# Reading a nanobody interface with a NifB/NifX family protein

The target is a NifB/NifX family molybdenum-iron cluster-binding protein from Bacteroidota, possibly one domain of a longer chain. The site spans helices, strands and loops, mixing aromatic side chains with charged and polar ones. The binder is a 122-residue nanobody, numbered sequentially rather than by an antibody scheme.

Target: MKIAIAASENHVKSQVDPHFGRCDWYCFFDTDTKQIEFVENTFRHHIEKAGCEAVDFMSGTGINIAIAGRFGSKVVEAFRANKIQMIVPEKAKTIEEIINQIK

Starting nanobody: QVQLQESGGGLVQAGGSLRLSCAVSGSSLSLYYMGWYRQAPGKQREFVASIFVRGYTGYRDSVKGRFTISRDNAKNTVYLQMNSLKPEDTAVYYCNAIYPPSSPGRFFYQYWGQGTQVTVSS

All structures and binding effects described here are computed, not measured. Each candidate adds mutations to the incumbent, the best design so far, and is compared with it. Mutations are always in the binder.

## 1. G58M and S103K

With G58M and S103K, the modelled interaction gets much weaker. In the incumbent, CDR2 Gly58 hydrogen-bonds through its backbone to target His46, while CDR3 Ser103 only grazes target Lys2. Methionine may crowd the first spot, and lysine may repel Lys2. No reliable pose emerges to check either idea, and the starting design stays.

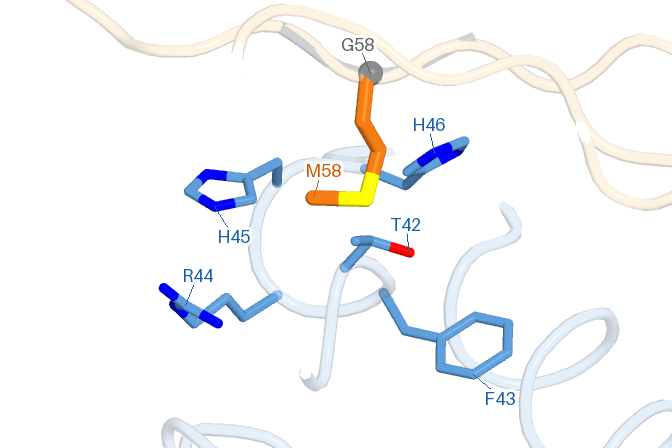
G58M overlaid on the earlier pose near target Thr42, His45 and His46, with the old side chain gray, the new one orange and target residues blue. Here and below, any dashes link polar atoms that lie close in one sampled model; some don't hold up in repeat predictions, and the text doesn't count them.

## 2. G105N and Y109A

The CDR3 pair G105N and Y109A is predicted to bind worse, and is dropped. Gly105 brushes target Lys2 and Gln35, and Tyr109 has no consistent target contact. The new pose is uncertain, and the sparse old contacts do not explain the decline.

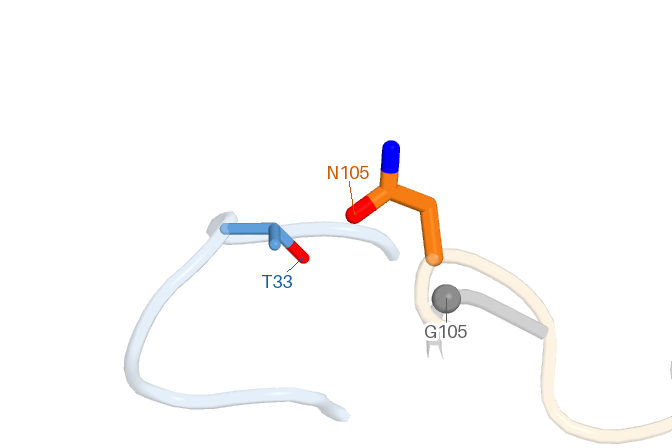
G105N beside target Thr33.

## 3. R106G

R106G alone is expected to reduce affinity sharply, so the incumbent stands. Arg106 in CDR3 forms a salt bridge with target Glu37. Glycine removes the charge and frees the backbone, and either effect could explain why the model no longer places the binder confidently.

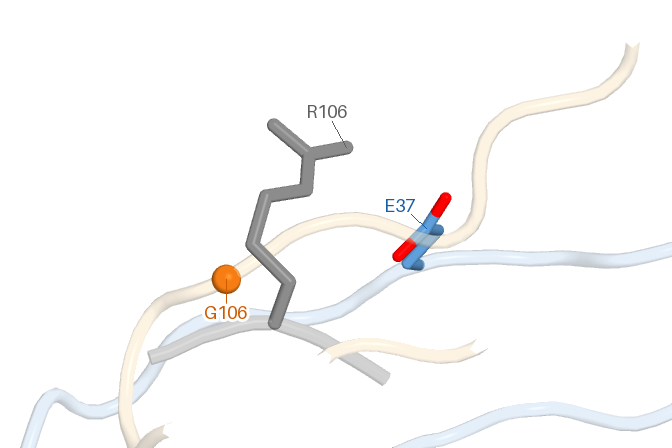
R106G with target Glu37.

## 4. Y56H and F108L

Combining Y56H and F108L makes the modelled interaction far weaker, and neither is kept. CDR2 Tyr56 lies against target Lys49 and Glu53, and CDR3 Phe108 against target Phe28, Glu37 and Val39. Both replacements are smaller and may cover less surface, but no dependable pose confirms this.

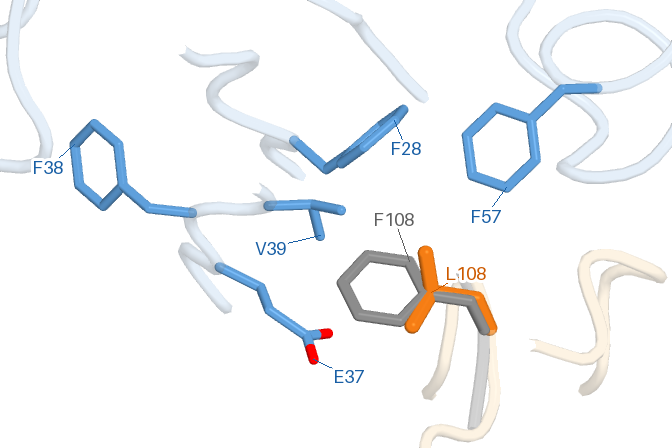
F108L among target Phe28, Glu37, Val39 and Phe57.

## 5. Y59W and F107V

The candidate carrying Y59W and F107V is predicted to bind much worse and is discarded. CDR2 Tyr59 hardly reaches target His45, whereas CDR3 Phe107 nestles among target Lys2, Phe28, Phe29, Asp30 and Gln35. Valine probably cannot fill that space, though the pose is unresolved and the tryptophan may also contribute.

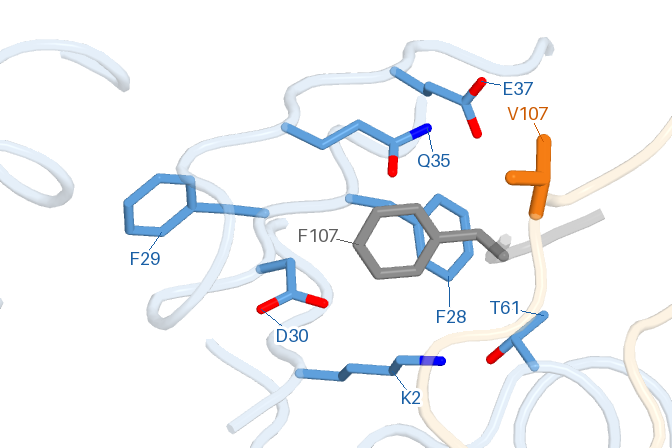
F107V overlaid on the earlier pose, near target Lys2, Phe28, Phe29, Asp30 and Gln35.

## 6. Y56W and G58T

Y56W with G58T is expected to reduce affinity greatly, leaving the incumbent in place. Both enlarge CDR2 residues: Tyr56 against target Lys49 and Glu53, and Gly58 against target His46. Branched threonine also restricts a backbone that glycine leaves flexible. Crowding or strain is plausible, but the pose is too uncertain to tell.

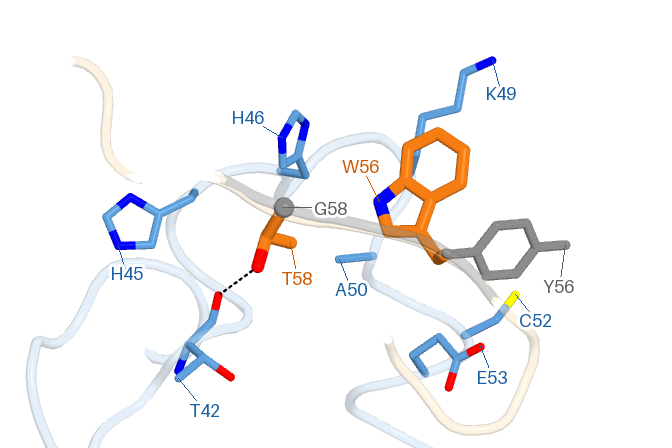
Y56W and G58T near target His45, His46, Lys49 and Glu53.

## 7. S102Y and R106S

For S102Y and R106S, the modelled interaction again weakens greatly, and both are dropped. A bulky ring replaces CDR3 Ser102, which skims target Gly60, and the binder loses its salt-bridge partner for target Glu37. No trustworthy pose results. The outcome echoes R106G, though the tyrosine could share responsibility.

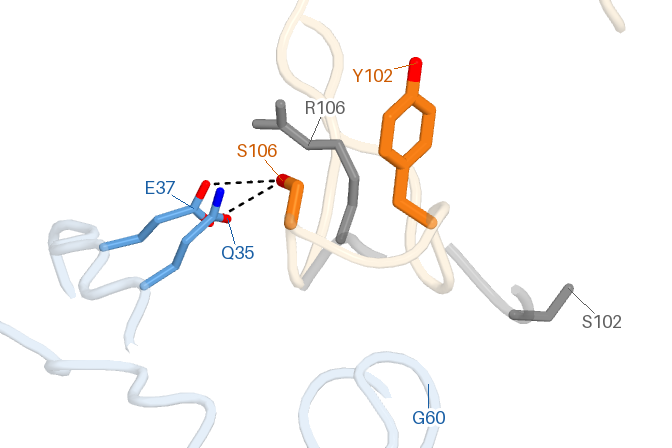
R106S and S102Y with target Gln35, Glu37 and Gly60.

## 8. F108Y

F108Y is predicted to bind far worse and is not adopted. It adds just a hydroxyl to the ring resting on target Phe28, Glu37 and Val39. That group may lack room or a hydrogen-bonding partner in this largely nonpolar patch, an inference made without a convincing new pose.

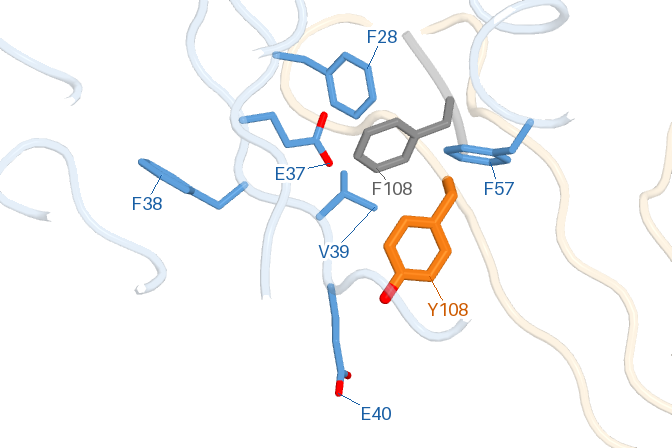
F108Y near target Phe28, Glu37, Val39 and Phe57.

## 9. F52I and G58A

Together, F52I and G58A are expected to reduce affinity substantially, so the starting design remains. CDR2 Phe52 contacts target Thr42, Phe43, His46 and Glu53, and Gly58 bonds to that same histidine. The candidate cannot be placed reliably. Every Gly58 replacement so far accompanies a large predicted loss, but each comes with another mutation.

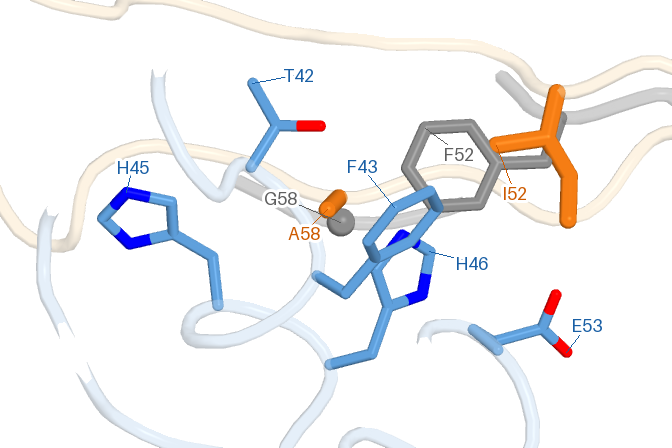
F52I and G58A around target Thr42, Phe43, His46 and Glu53.

## 10. P101T and G105N

With P101T and G105N in CDR3, the modelled interaction gets stronger, and this candidate becomes the incumbent. Pro101 only grazes target Gly60, but Thr101 makes a backbone-to-backbone hydrogen bond with it. Unlike proline, threonine has an amide hydrogen to donate and allows more backbone shapes, which may help.

Asn105 lightly touches target Thr33 and Gln35. Elsewhere, binder Tyr56 gains contact with target Glu48, and binder Phe108 with target Phe57. G105N also appears in candidate 2, so its company evidently matters.

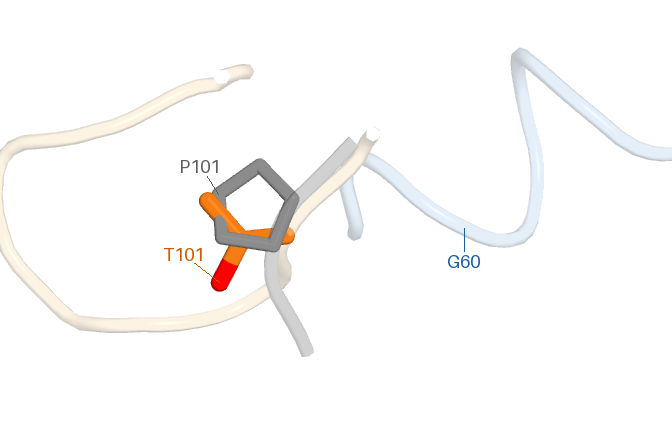
P101T beside target Gly60.

## 11. Y99K and S102T

Adding Y99K and S102T in CDR3 is expected to enhance affinity, and both are carried forward. Neither tyrosine nor lysine at binder position 99 touches the target consistently. Ser102 by now shares a backbone hydrogen bond with target Gly60, which Thr102 preserves. These contacts do not explain the gain.

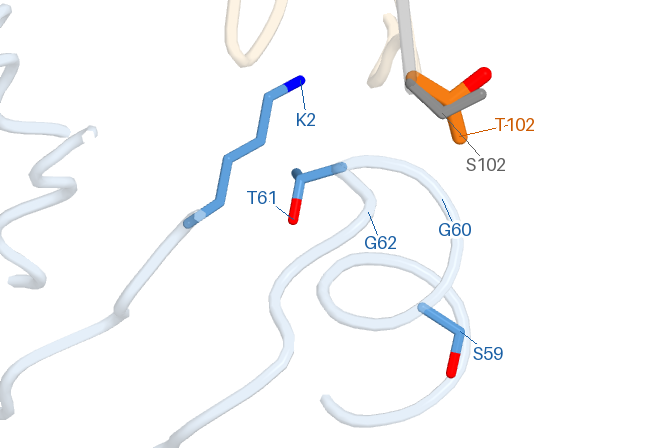
S102T near target Lys2, Gly60 and Thr61.

## 12. Y33S

The Y33S candidate is predicted to bind worse and is set aside. CDR1 Tyr33 rests on target Phe43 and Phe57, while serine makes no lasting contact. Binder Phe107 shifts, leaving target Gln35, touching Thr61 and forming a backbone hydrogen bond to Glu37. That apparently cannot offset the lost aromatic packing.

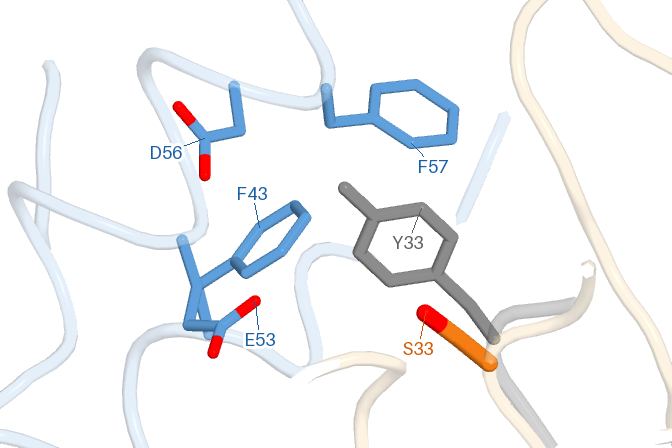
Y33S with target Phe43 and Phe57.

## 13. T102S and N105G

Reverting two residues with T102S and N105G leaves the modelled interaction about the same, and the incumbent stays. Ser102 keeps the backbone bond to target Gly60 and adds one to Lys2. At binder position 105, a backbone bond moves from target Gln35 to Asp30, while binder Thr101 loses its bond to Gly60.

The loop seems able to trade one backbone bond for another. This candidate differs from the start only by Y99K and P101T, suggesting that those two suffice for the gains so far.

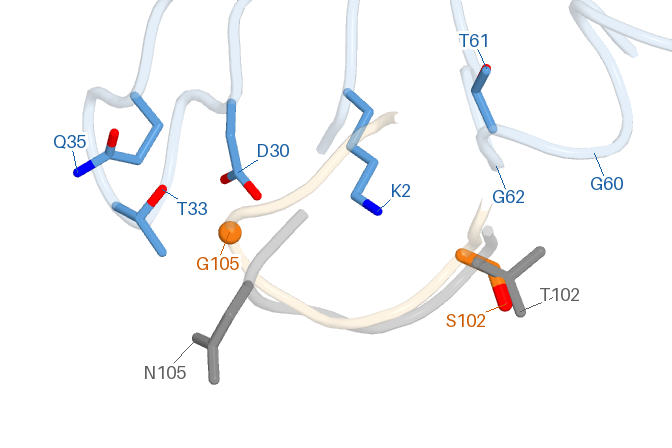
T102S and N105G near target Lys2, Asp30, Gln35 and Gly60.

## 14. F52T

F52T is predicted to bind better and becomes the incumbent. Threonine gives up the ring's contacts with target Thr42 and His46, but still touches Phe43 and Glu53 and now hydrogen-bonds to Glu53. Binder Arg54 gains a salt bridge to that glutamate too, while binder Gly58 loses its bond to His46.

A small hydroxyl-bearing residue seems to suit this acidic spot better than a large ring. Isoleucine, tried alongside G58A, has a similar branched shape but no hydroxyl.

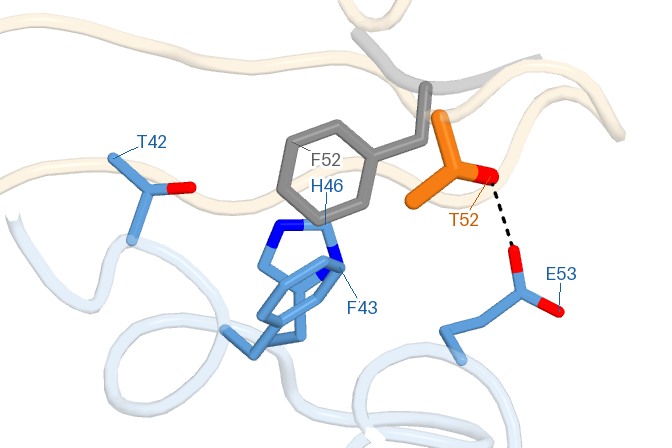
F52T among target Thr42, Phe43, His46 and Glu53.

## 15. P100D and T101V

Under P100D and T101V, the modelled interaction gets weaker, so neither is retained. CDR3 Pro100 sits on target Phe57, Gly60 and Thr61. Aspartate loses Thr61 and puts a charge beside the aromatic ring, while Val101 lacks Thr101's backbone bond to Gly60.

Binder Arg106 also loses a backbone bond to target Lys2, and binder Phe107 trades target Gln35 for Thr61 and Ile63. Despite a new bond from binder Thr102 to the Gly60 backbone, the loop appears less well seated.

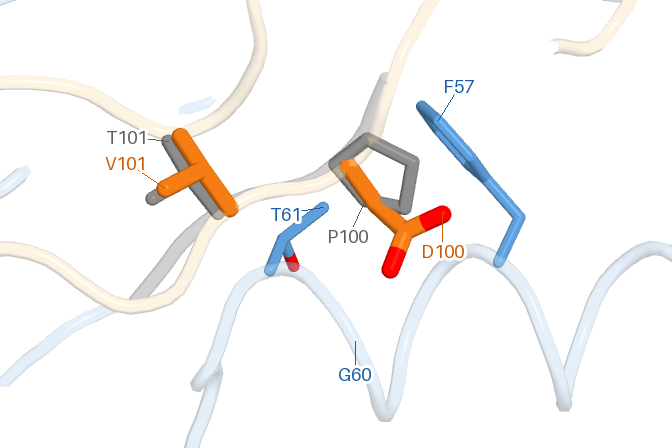
P100D and T101V against target Phe57, Gly60 and Thr61.

## 16. Y33R

Y33R is expected to reduce affinity, and the incumbent holds. Arginine keeps contact with target Phe43 and adds a hydrogen bond to Thr42, but leaves Phe57. Together with Y33S, this suggests that binder position 33 benefits from a ring spanning both phenylalanines.

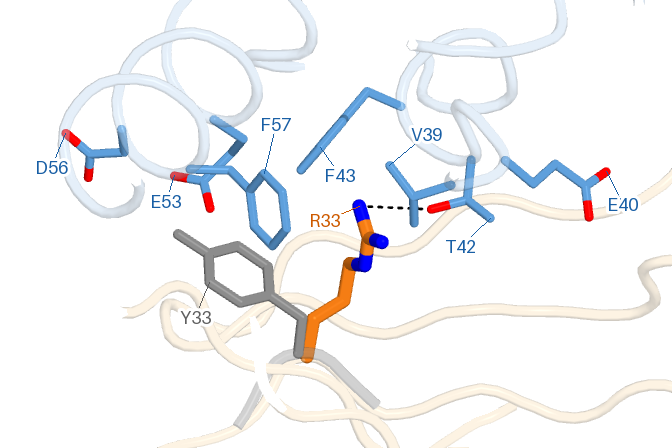
Y33R near target Thr42, Phe43 and Phe57.

## What the target wants from a binder

The best design is candidate 14, carrying F52T, Y99K, P101T, S102T and G105N. It is predicted to bind far better than the start, with a confidently modelled interface.

Final nanobody: QVQLQESGGGLVQAGGSLRLSCAVSGSSLSLYYMGWYRQAPGKQREFVASITVRGYTGYRDSVKGRFTISRDNAKNTVYLQMNSLKPEDTAVYYCNAIKPTTSPNRFFYQYWGQGTQVTVSS

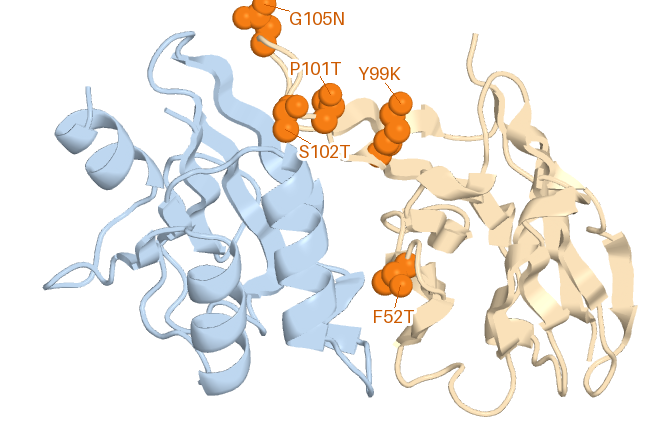
The whole final complex, with the target pale blue, the binder pale orange and side chains that differ from the start as orange spheres.

The predictions favor covering the target's phenylalanines with aromatic and nonpolar side chains. Binder Tyr33 spans Phe43 and Phe57, Ile98 and Pro100 also meet Phe57, and Phe107 and Phe108 gather around Phe28.

At target Glu53 and Asp56, they favor polar partners: a small hydrogen-bonding residue at binder position 52 and arginine at 54, with Tyr56 packed alongside. Binder Phe47, Ser50 and Thr57 meet the stretch from target Thr42 to His46, though none is tested by mutation.

In CDR3, they favor a backbone able to hydrogen-bond to target Gly60, Lys2 and Gln35, with threonine at binder position 101 and some latitude at 102 and 105. Arg106 is worth keeping, although its initial salt bridge is absent from the final model.

The clearest things to avoid are serine or arginine at binder position 33, glycine at 106 and tyrosine at 108. Paired mutations also counsel caution about replacing Tyr56 or Gly58, shrinking Phe107 or Phe108, and placing a charge at position 100.